The target is a response regulator receiver domain-containing protein from Acidobacteriaceae. Receiver domains typically act as phosphorylation-controlled switches in bacterial signaling.

Target sequence: MKQRVLIVDDDRLVADTLSLVFRLNGFDSEARYSAADGLNLARSFAPTLLLTDVTMPGESGLDLADAVAREMPDCKLMMLTAYESNTPHVEKHTARTRRPIRMLYKPVRPEELIREVHELLLA

The starting design is a helical minibinder of 64 residues: MSEEDLERLSIEELLEILWAFFIAYQRAKSGGDFDPEDFEFAKKFRKVLKKMIERELERRKRRQ

The two are predicted to dock like this:
């Protein structure tokens, strides 16, 4: 029962590094660098977890999370952000969708990320 | 450290080095203290690590 983790972050170094970490930790993982490309892949990859940055050029991580939650309701949602000011925006969106989104703040420690993901997926 | 030197390391050792640079990179991006040369090294290192991981995954597929 291998979990599938989709990473979306416009910082290619961050996205690719996290994807490699997940692969070495027993996950199937793919990285994309925009909300549009992330959603396109999600439809074939069928992720069990979406890990996305909140602020990206074009469509936001919130837009992506909304689409994924609608199309793939069993997919867990997690967001990375460098800014605590994004928390009210995510909370407002979460209240509308009624689906919990786990927030993590950059810089993220890899050990902490993997631990948080295991907790989320096993909950 | 050369690409040849990096290829002699285990995947676990490579990942440990990448994690050290990744943490420094994330801190520098937030705080602005990181040497750009260290960033370029991290990109080169990640490229080597990706290549080695892909080789390992292909090797495992063939053994199955």
């Amino acid at each position: 029962m291998k979990q599938r983790v989709l990473i979306v972050d416009d910082d290619r170094l961050v996205a690719d590094t996290l994807s490699l970490v997940f692969r070495l930790n027993g996950f199937d993982s793919e990285a994309r660098y925009s909300a549009a490309d992330g959603l396109n892949l999600a439809r074939s990859f069928a992720p069990t977890l979406l890990l996305t940055d909140v602020t990206m050029p074009g469509e936001s991580g919130l837009d992506l999370a909304d689409a994924v939650a609608r199309e793939m309701p069993d997919c867990k949602l997690m967001m990375l952000t460098a800014y605590e000011s994004n928390t009210p925006h995510v909370e407002k969106h979460t209240a509308r969708t009624r689906r919990p989104i786990r927030m993590l703040y950059k810089p993220v420690r890899p050990e902490e990320l993997i631990r948080e993901v295991h907790e989320l997926l096993l909950a | 450290m050369s690409e040849e030197d990096l290829e002699r390391l285990s995947i676990e050792e490579l990942l440990e080095i990448l994690w050290a640079f990744f943490i420094a990179y994330q801190r520098a991006k937030s705080g602005g203290d990181f040497d750009p040369e260290d960033f370029e090294f991290a990109k080169k290192f990640r490229k080597v690590l990706k290549k080695m991981i892909e080789r390992e995954l292909e090797r495992r597929k063939r053994r199955q």

The site centers on a target helix that presents Leu13, Val14, Thr17, Leu20, Val21 and Leu24, a largely nonpolar face. The target's acidic Asp11 and Asp16 and basic Arg23 lie at its margins, and alongside it a loop runs from Lys106 toward Pro110. The binder meets this surface with its second and third helices.

Nothing here comes from a binding experiment: every structure and every outcome is computed. Each candidate carries one or more swaps in the binder and is compared with the baseline, the best design up to that point.

## Candidate 1: positions 11, 30 and 39

The swaps are I11V, S30H and F39L. The binder's Ile11 rests on the target's Leu24 and its Phe39 on the target's Leu13, while its Ser30 has no stable partner. For this variant, the predicted strength of binding persists, and the starting design remains the baseline.

Val11 still reaches the target's Leu24 and His30 meets its Ala82, but Leu39 only grazes its Leu13. Small gains and losses around the rim may cancel.

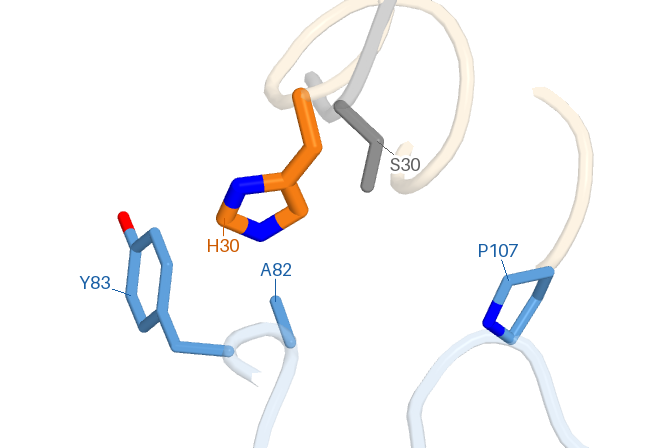
S30H near the target's Ala82, Tyr83 and Pro107, with the old side chain in gray, the new one in orange and target residues in blue. Dashes in these pictures mark polar contacts in a single prediction; a bond that most other predictions lack is treated as absent in the text.

## Candidate 2: position 46

R46K alters a third-helix arginine that lies against the target's Leu13 and Asp16 and forms a salt bridge with the latter. Against the baseline, the swap is predicted to leave binding essentially unchanged, and it is set aside.

Lysine keeps both the salt bridge and the Leu13 contact. It also has a positive charge on a flexible stem, which probably lets it stand in for arginine.

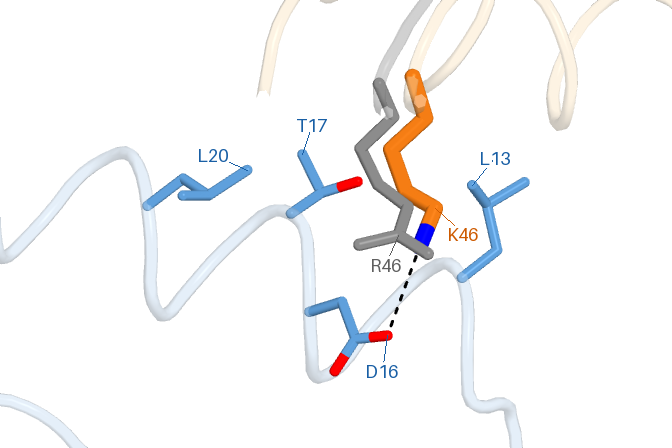
R46K beside the target's Leu13, Asp16, Thr17 and Leu20.

## Candidate 3: position 27

R27Y replaces a second-helix arginine that has no lasting contact with the target. This binder should bind about as avidly as the baseline, according to the prediction, and is not adopted.

The tyrosine finds no partner either. An aromatic ring presumably adds little without a surface to cover.

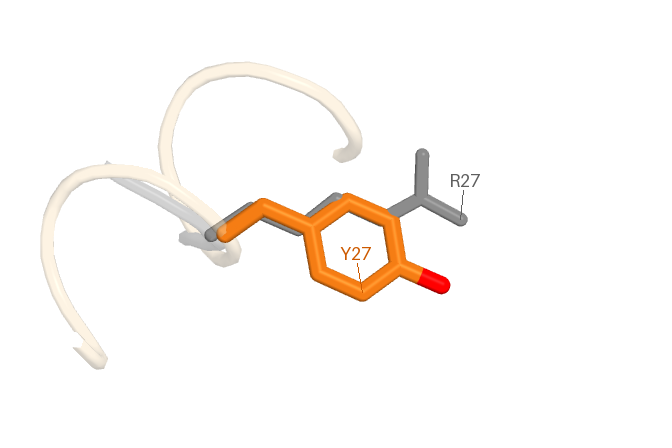
R27Y, with the old binder laid onto the new pose and no target residue near enough to draw.

## Candidate 4: positions 11, 15 and 22

This candidate combines I11L, L15I and F22M. The binder's Ile11 touches the target's Leu24, its Leu15 brushes Val21 and Leu24, and its Phe22 covers Val14 and Thr17. The modeled complex suggests that the swaps do not appreciably change binding, so the baseline stands.

Leu11 and Ile15 both lean on the target's Leu24, and Met22 takes over the phenylalanine's partners. Each swap trades one nonpolar side chain for another, which likely preserves the fit.

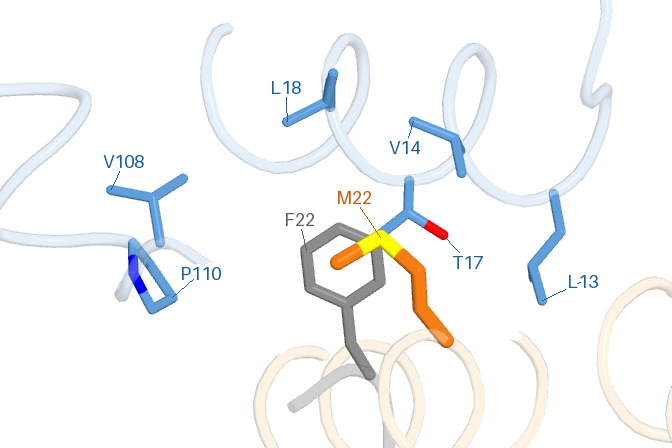
F22M among the target's Leu13, Val14, Thr17, Leu18, Val108 and Pro110.

## Candidate 5: positions 15, 27 and 29

The swaps are L15F, R27W and K29Q. The binder's Leu15 skims the target's Val21 and Leu24, Arg27 is free, and Lys29 pairs with the target's Asp11. I'd call the set a predicted loser for binding, and it is dropped.

The complex cannot be modeled reliably, so there are no new contacts to interpret. A ring might crowd position 15, and glutamine cannot form a salt bridge, but no swap can be singled out.

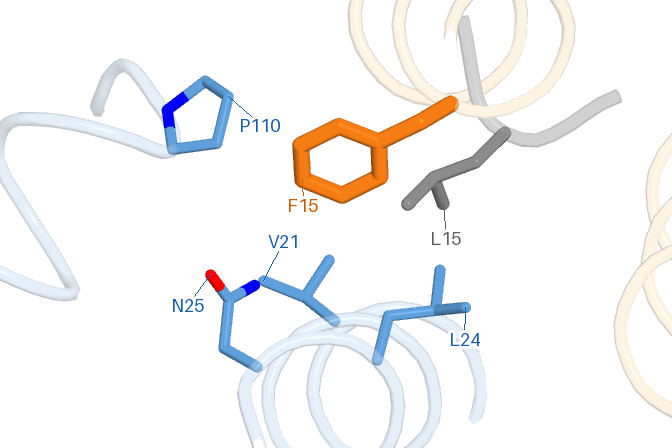
L15F near the target's Val21, Leu24, Asn25 and Pro110.

## Candidate 6: positions 11, 22 and 46

Here I11L joins F22N and R46H. The binder's Ile11 contacts the target's Leu24, its Phe22 sits on Val14 and Thr17, and its Arg46 lies along Leu13 and pairs with Asp16. For this variant, the computed strength of binding holds steady, and the baseline is retained.

Leu11 and Asn22 keep their predecessors' partners. His46 stays on the target's Leu13 but exchanges the salt bridge for a hydrogen bond to its Thr17. Position 46 apparently can do without that ion pair.

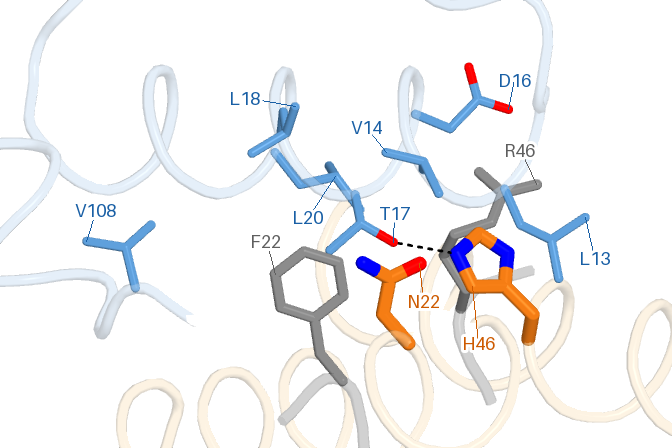
R46H and F22N near the target's Leu13, Val14, Asp16 and Thr17.

## Candidate 7: positions 15, 23 and 26

L15I, I23W and Q26F all fall on the second helix. Leu15 only brushes the target's Val21 and Leu24, and neither Ile23 nor Gln26 engages the target consistently. Against the baseline, the trio is predicted to make a binder of much the same strength, and it is not kept.

Ile15 reaches the target's Pro110, and Trp23 its Ala82 and Lys106. Phe26 also meets the target's Ala82 and makes a backbone hydrogen bond with its Tyr83. The contacts do not explain why this wider footprint brings no gain.

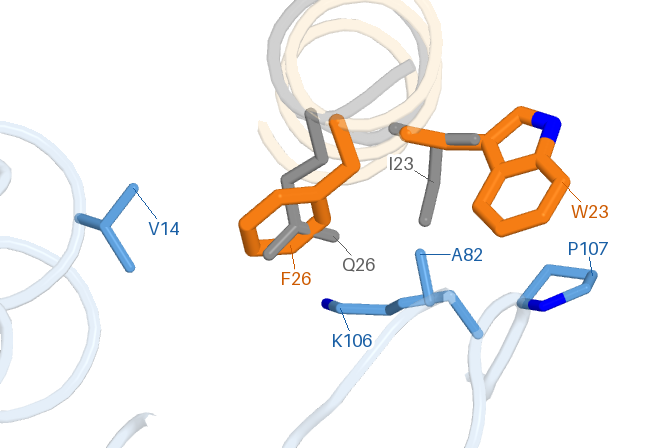
Q26F and I23W near the target's Val14, Ala82, Lys106 and Pro107, with the old binder laid onto the new pose.

## Candidate 8: position 18

L18H changes a binder leucine that rests on the target's Thr17. The variant is expected to bind as avidly as the baseline, which stays in place.

Histidine lies on the same threonine, and the binder's Leu57 picks up the target's Leu24. Threonine has both a methyl and a hydroxyl group, so it may accept a nonpolar or a polar neighbor.

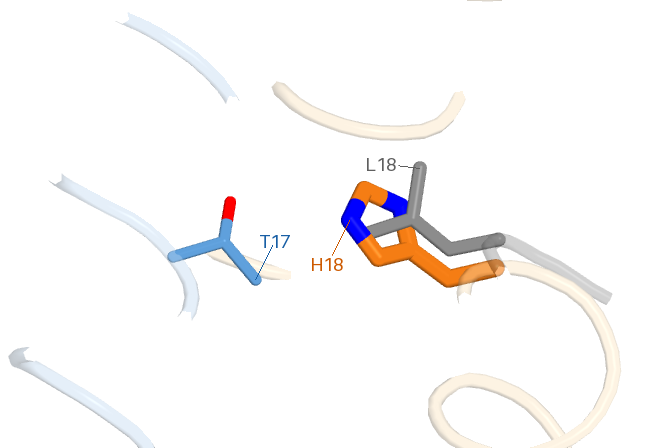
L18H beside the target's Thr17, with the old binder laid onto the new pose.

## Candidate 9: positions 11 and 22

I11V and F22N replace the binder's Ile11, which touches the target's Leu24, and its Phe22, which covers Val14 and Thr17. The modeled complex suggests that the pair neither tightens nor loosens binding, and it goes no further.

The binder shifts on the target. Val11 holds the target's Leu24, while Asn22 touches its Val14 and hydrogen-bonds to its Thr17. The binder's Tyr25 and Lys29 lose their polar bonds to the target's Asp11, perhaps offset by new packing on the target's Val21, Lys106 and Pro110.

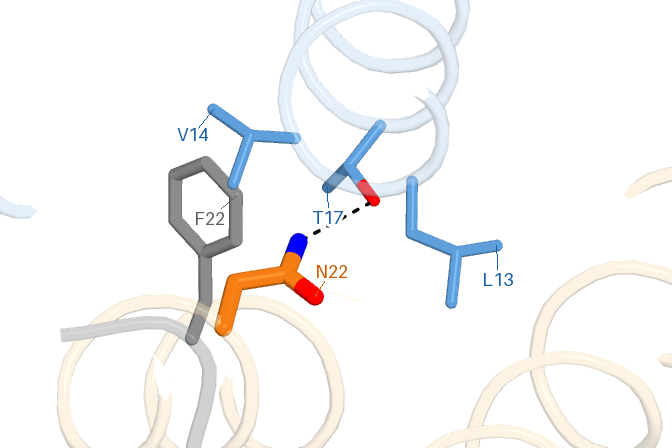
F22N near the target's Leu13, Val14 and Thr17, with the old binder laid onto the new pose.

## Candidate 10: positions 23 and 27

I23F and R27E alter two binder residues that lack regular target partners. I'd call the pair neutral for predicted binding, and the baseline does not move.

Phe23 lands on the target's Pro107, while Glu27 remains unengaged. Aromatic rings often sit well on proline, but the binder's Phe22 slips off the target's Thr17, possibly canceling any benefit.

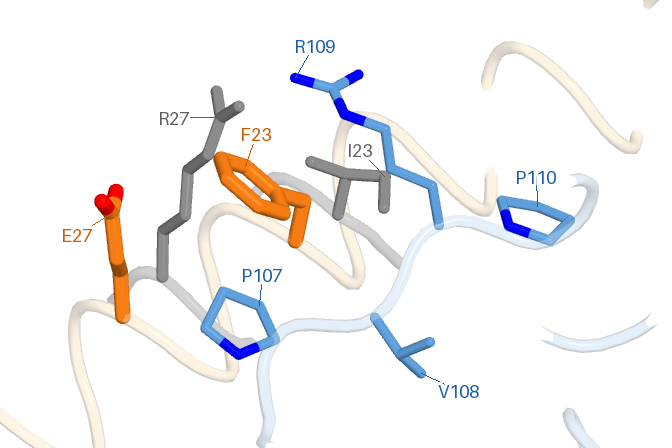
I23F and R27E near the target's Pro107, Val108, Arg109 and Pro110.

## Candidate 11: position 50

K50R replaces a third-helix lysine that lies against the target's Leu20. For this variant, the predicted strength of binding stays about level, and the swap is not taken up.

Arg50 keeps the Leu20 contact but brings its charge close to the target's Arg23, and the binder's Phe22 loses the target's Thr17. In this setting the arginine finds no acidic partner, which may be why it adds nothing.

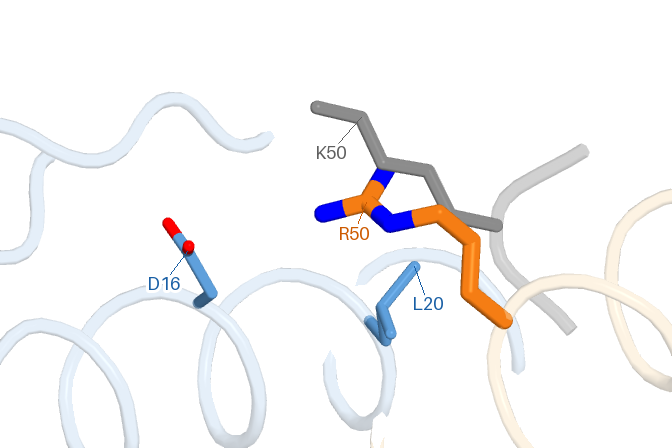
K50R beside the target's Asp16 and Leu20.

## Candidate 12: positions 15 and 26

The swaps are L15Y and Q26V. The binder's Leu15 lightly touches the target's Val21 and Leu24, and its Gln26 has no settled contact. Against the baseline, the pair is predicted to make a poorer binder, and it is discarded.

No trustworthy model of the complex emerges. As in candidate 5, an aromatic residue at position 15 accompanies the decline, which hints at limited room there. In both cases, though, a companion swap could be responsible.

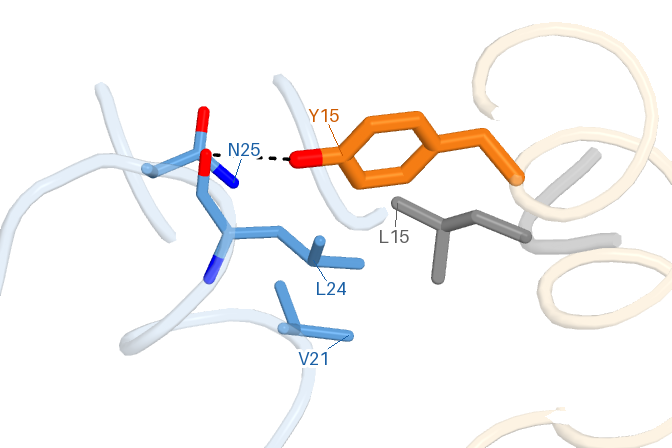
L15Y near the target's Val21, Leu24 and Asn25.

## Candidate 13: positions 15 and 23

L15I is paired with I23M. The binder's Leu15 grazes the target's Val21 and Leu24, while its Ile23 makes no consistent contact. This binder is expected to bind more avidly than the baseline, and it becomes the new baseline with both swaps.

Ile15 settles against the target's Val21 and Pro110, and Met23 against its Pro107. The added nonpolar packing seems to outweigh the loss of the salt bridge from the binder's Lys29 to the target's Asp11. L15I brings no net gain in candidates 4 and 7, so the methionine or the combination may be what matters.

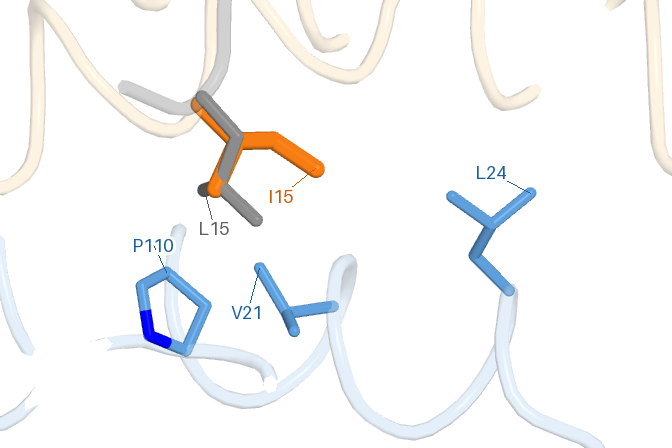
L15I among the target's Val21, Leu24 and Pro110, with the old binder laid onto the new pose.

## Candidate 14: positions 18 and 23

L18H and M23Q replace the binder's Leu18, on the target's Thr17, and its Met23, on the target's Pro107. The modeled complex suggests that the pair greatly loosens binding, and neither swap is kept.

The binder's placement is too uncertain to read contacts from. Since L18H alone is tolerated in candidate 8, suspicion falls on the polar glutamine facing a nonpolar proline ring. That comparison involves an earlier baseline, however, and the two swaps may be harmful together.

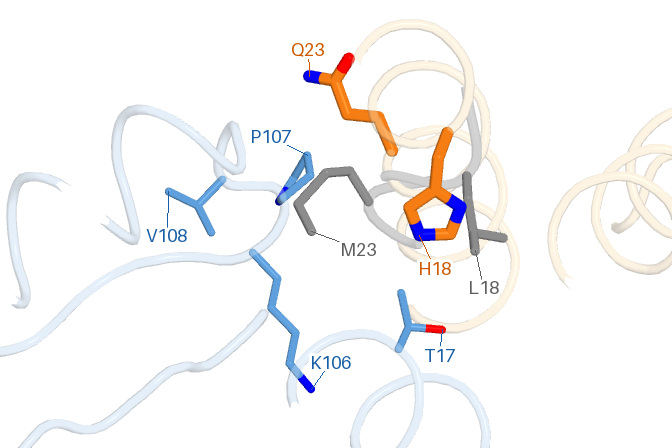
M23Q and L18H near the target's Thr17, Lys106, Pro107 and Val108.

## Candidate 15: positions 46 and 48

R46N and V48M both lie on the third helix. Arg46 touches the target's Leu13 and forms a salt bridge with its Asp16, whereas Val48 has no fixed target partner. I'd call the pair a predicted winner for binding, and both swaps enter the baseline.

Asn46 keeps the Leu13 contact without the salt bridge, and Met48 stays clear of the target. The binder repositions, bringing its Ile15 and Trp19 onto the target's Leu24 and its Phe22 onto the target's Leu18. Ile15 leaves the target's Pro110, and Trp19 gives up the target's Leu18 and a hydrogen bond to the backbone of its Val108. The new seating may account for the gain, but it cannot be traced to either swap.

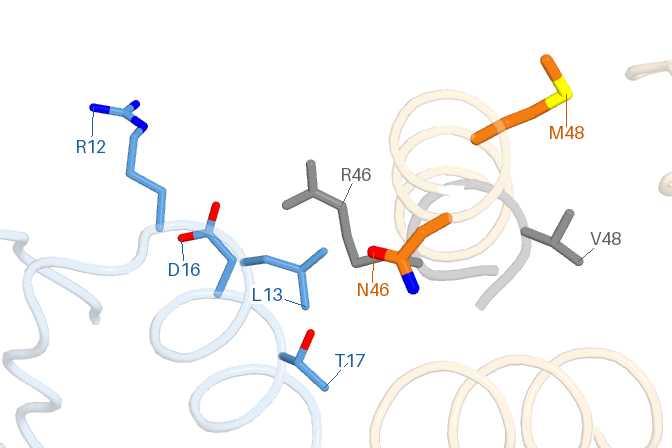
R46N and V48M, with the target's Arg12, Leu13, Asp16 and Thr17.

## Candidate 16: position 50

K50R is applied to the current baseline, in which the binder's Lys50 lies against the target's Thr17 and Leu20 and hydrogen-bonds to the threonine. For this variant, the predicted strength of binding grows substantially, and it becomes the baseline.

Arg50 stays on the target's Leu20 and now lies against its Asp16, forming a salt bridge. The binder's Phe22 also gains the target's Leu13. The same swap is neutral in candidate 11, where the binder's Arg46 is present to claim Asp16. With that competitor gone and the binder reseated, the aspartate is probably free to pair with Arg50.

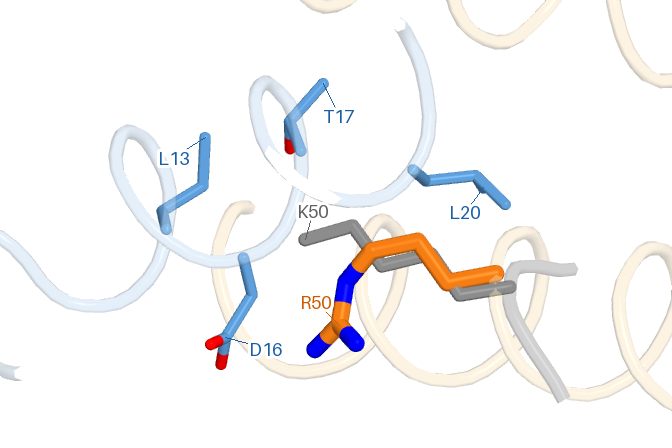
K50R among the target's Leu13, Asp16, Thr17 and Leu20.

## Candidate 17: positions 19, 30 and 35

The swaps are W19Y, S30V and D35T. The binder's Trp19 covers the target's Val21, Leu24 and Pro110, while Ser30 and the loop residue Asp35 have no dependable contacts. Against the baseline, the set is predicted to make a better binder, and all three swaps are carried forward.

Tyr19 keeps the target's Val21 and Pro110 and trades its Leu24 for its Glu111. Val30 just brushes the target's Ala82 and Lys106, and Thr35 remains free. The binder's Leu18 gains the target's Thr17, and its Phe22 gains Pro110. The smaller ring at position 19 may let the helix sit closer, although its effect is not isolated.

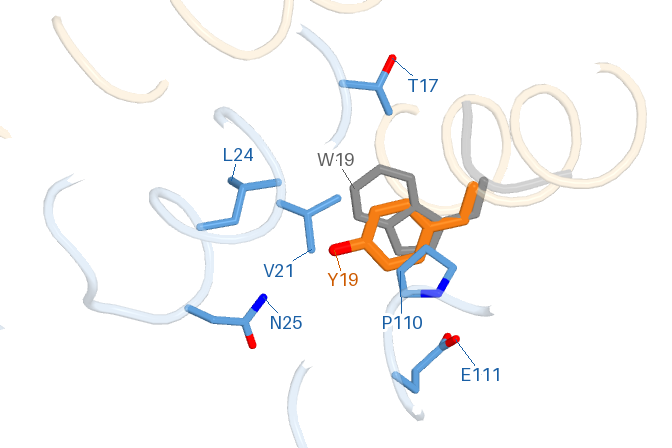
W19Y near the target's Val21, Leu24, Pro110 and Glu111.

## Candidate 18: positions 18, 22 and 57

This candidate combines L18M, F22L and L57G. The binder's Leu18 touches the target's Thr17, and its Leu57 the target's Leu24. Its Phe22 nestles among the target's Leu13, Val14, Thr17, Leu18 and Pro110. The variant is expected to bind far less avidly than the baseline and is rejected.

Met18 spreads over the target's Thr17, Leu20 and Val21, but Leu22 retains only Thr17 and Gly57 loses contact. The salt bridge from the binder's Arg50 to the target's Asp16 also disappears. Position 22 accepts methionine and asparagine in earlier candidates, but its ring has since become more enclosed and may be harder to replace. Glycine could also destabilize the third helix, so the cause remains unresolved.

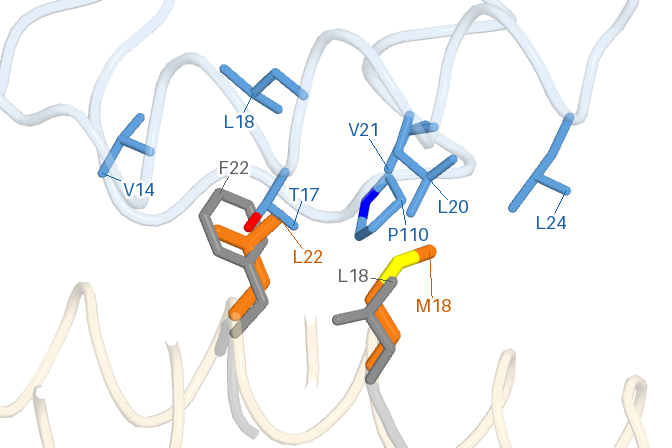
F22L and L18M near the target's Val14, Thr17, Leu18, Leu20, Val21 and Pro110.

## Candidate 19: position 60

R60Q changes an arginine near the end of the third helix that makes no sustained target contact. The modeled complex suggests that the swap leaves binding about where it is, and the baseline is kept.

Glutamine is equally unengaged, so this charge probably matters little to recognition.

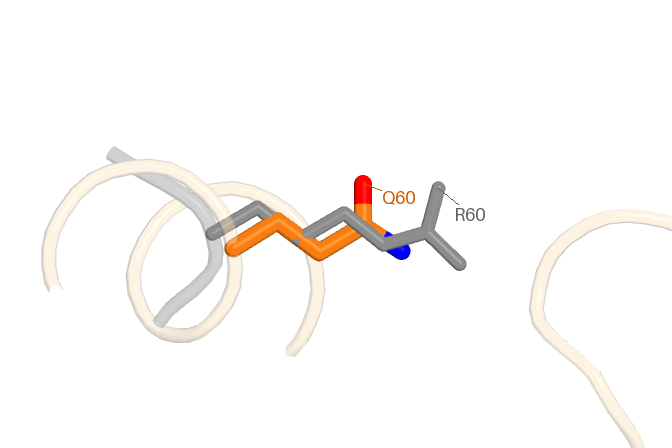
R60Q, with no target residue near enough to draw.

## What the target wants

The best design overall is candidate 17, which carries L15I, W19Y, I23M, S30V, D35T, R46N, V48M and K50R. It is predicted to bind far better than the starting design, and its interface is modeled with confidence.

Final sequence: MSEEDLERLSIEELIEILYAFFMAYQRAKVGGDFTPEDFEFAKKFNKMLRKMIERELERRKRRQ

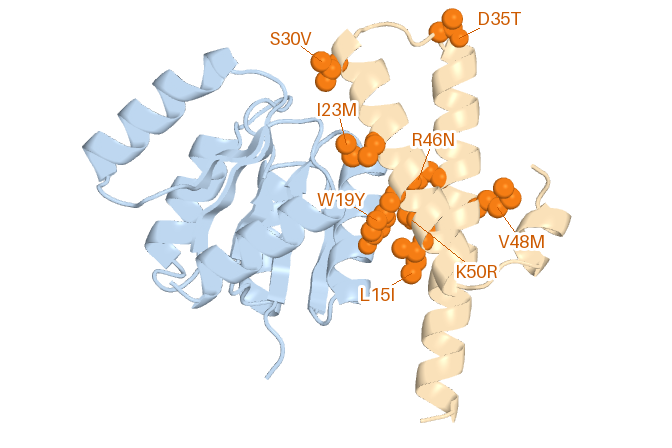
The whole final complex, with the target in pale blue, the binder in pale orange and the side chains that differ from the start as orange spheres.

The predictions favor a largely nonpolar face on the binder's second helix. At its center, Phe22 fills the space among the target's Leu13, Val14, Thr17, Leu18 and Pro110. A second ring, Tyr19, covers the target's Val21, Pro110 and Glu111, while the binder's Leu18 rests on Thr17. A flexible nonpolar residue at position 23, here methionine, follows the target's loop from Pro107 to Arg109, helped by the binder's Gln26 and Arg27. Aliphatic side chains at binder positions 15, 53 and 57 surround the target's Leu24.

At the margins, the predictions favor complementary polar groups. The clearest case is Arg50 paired with the target's Asp16, alongside a small neutral Asn46 that touches the target's Leu13 and hydrogen-bonds to its Thr17. The binder's Tyr25 and Lys29 engage the target's Asp11, and its Glu54 pairs with the target's Arg23.

The predictions give reason to avoid aromatic residues at position 15, glutamine at 23, and shrinking the side chains at 22 and 57 once they are well packed, though each warning comes from combined swaps. Changing an unengaged residue alone, as at 27 or 60, offers little, and a second positive charge near the target's Asp16 appears to help only when it can pair with that aspartate.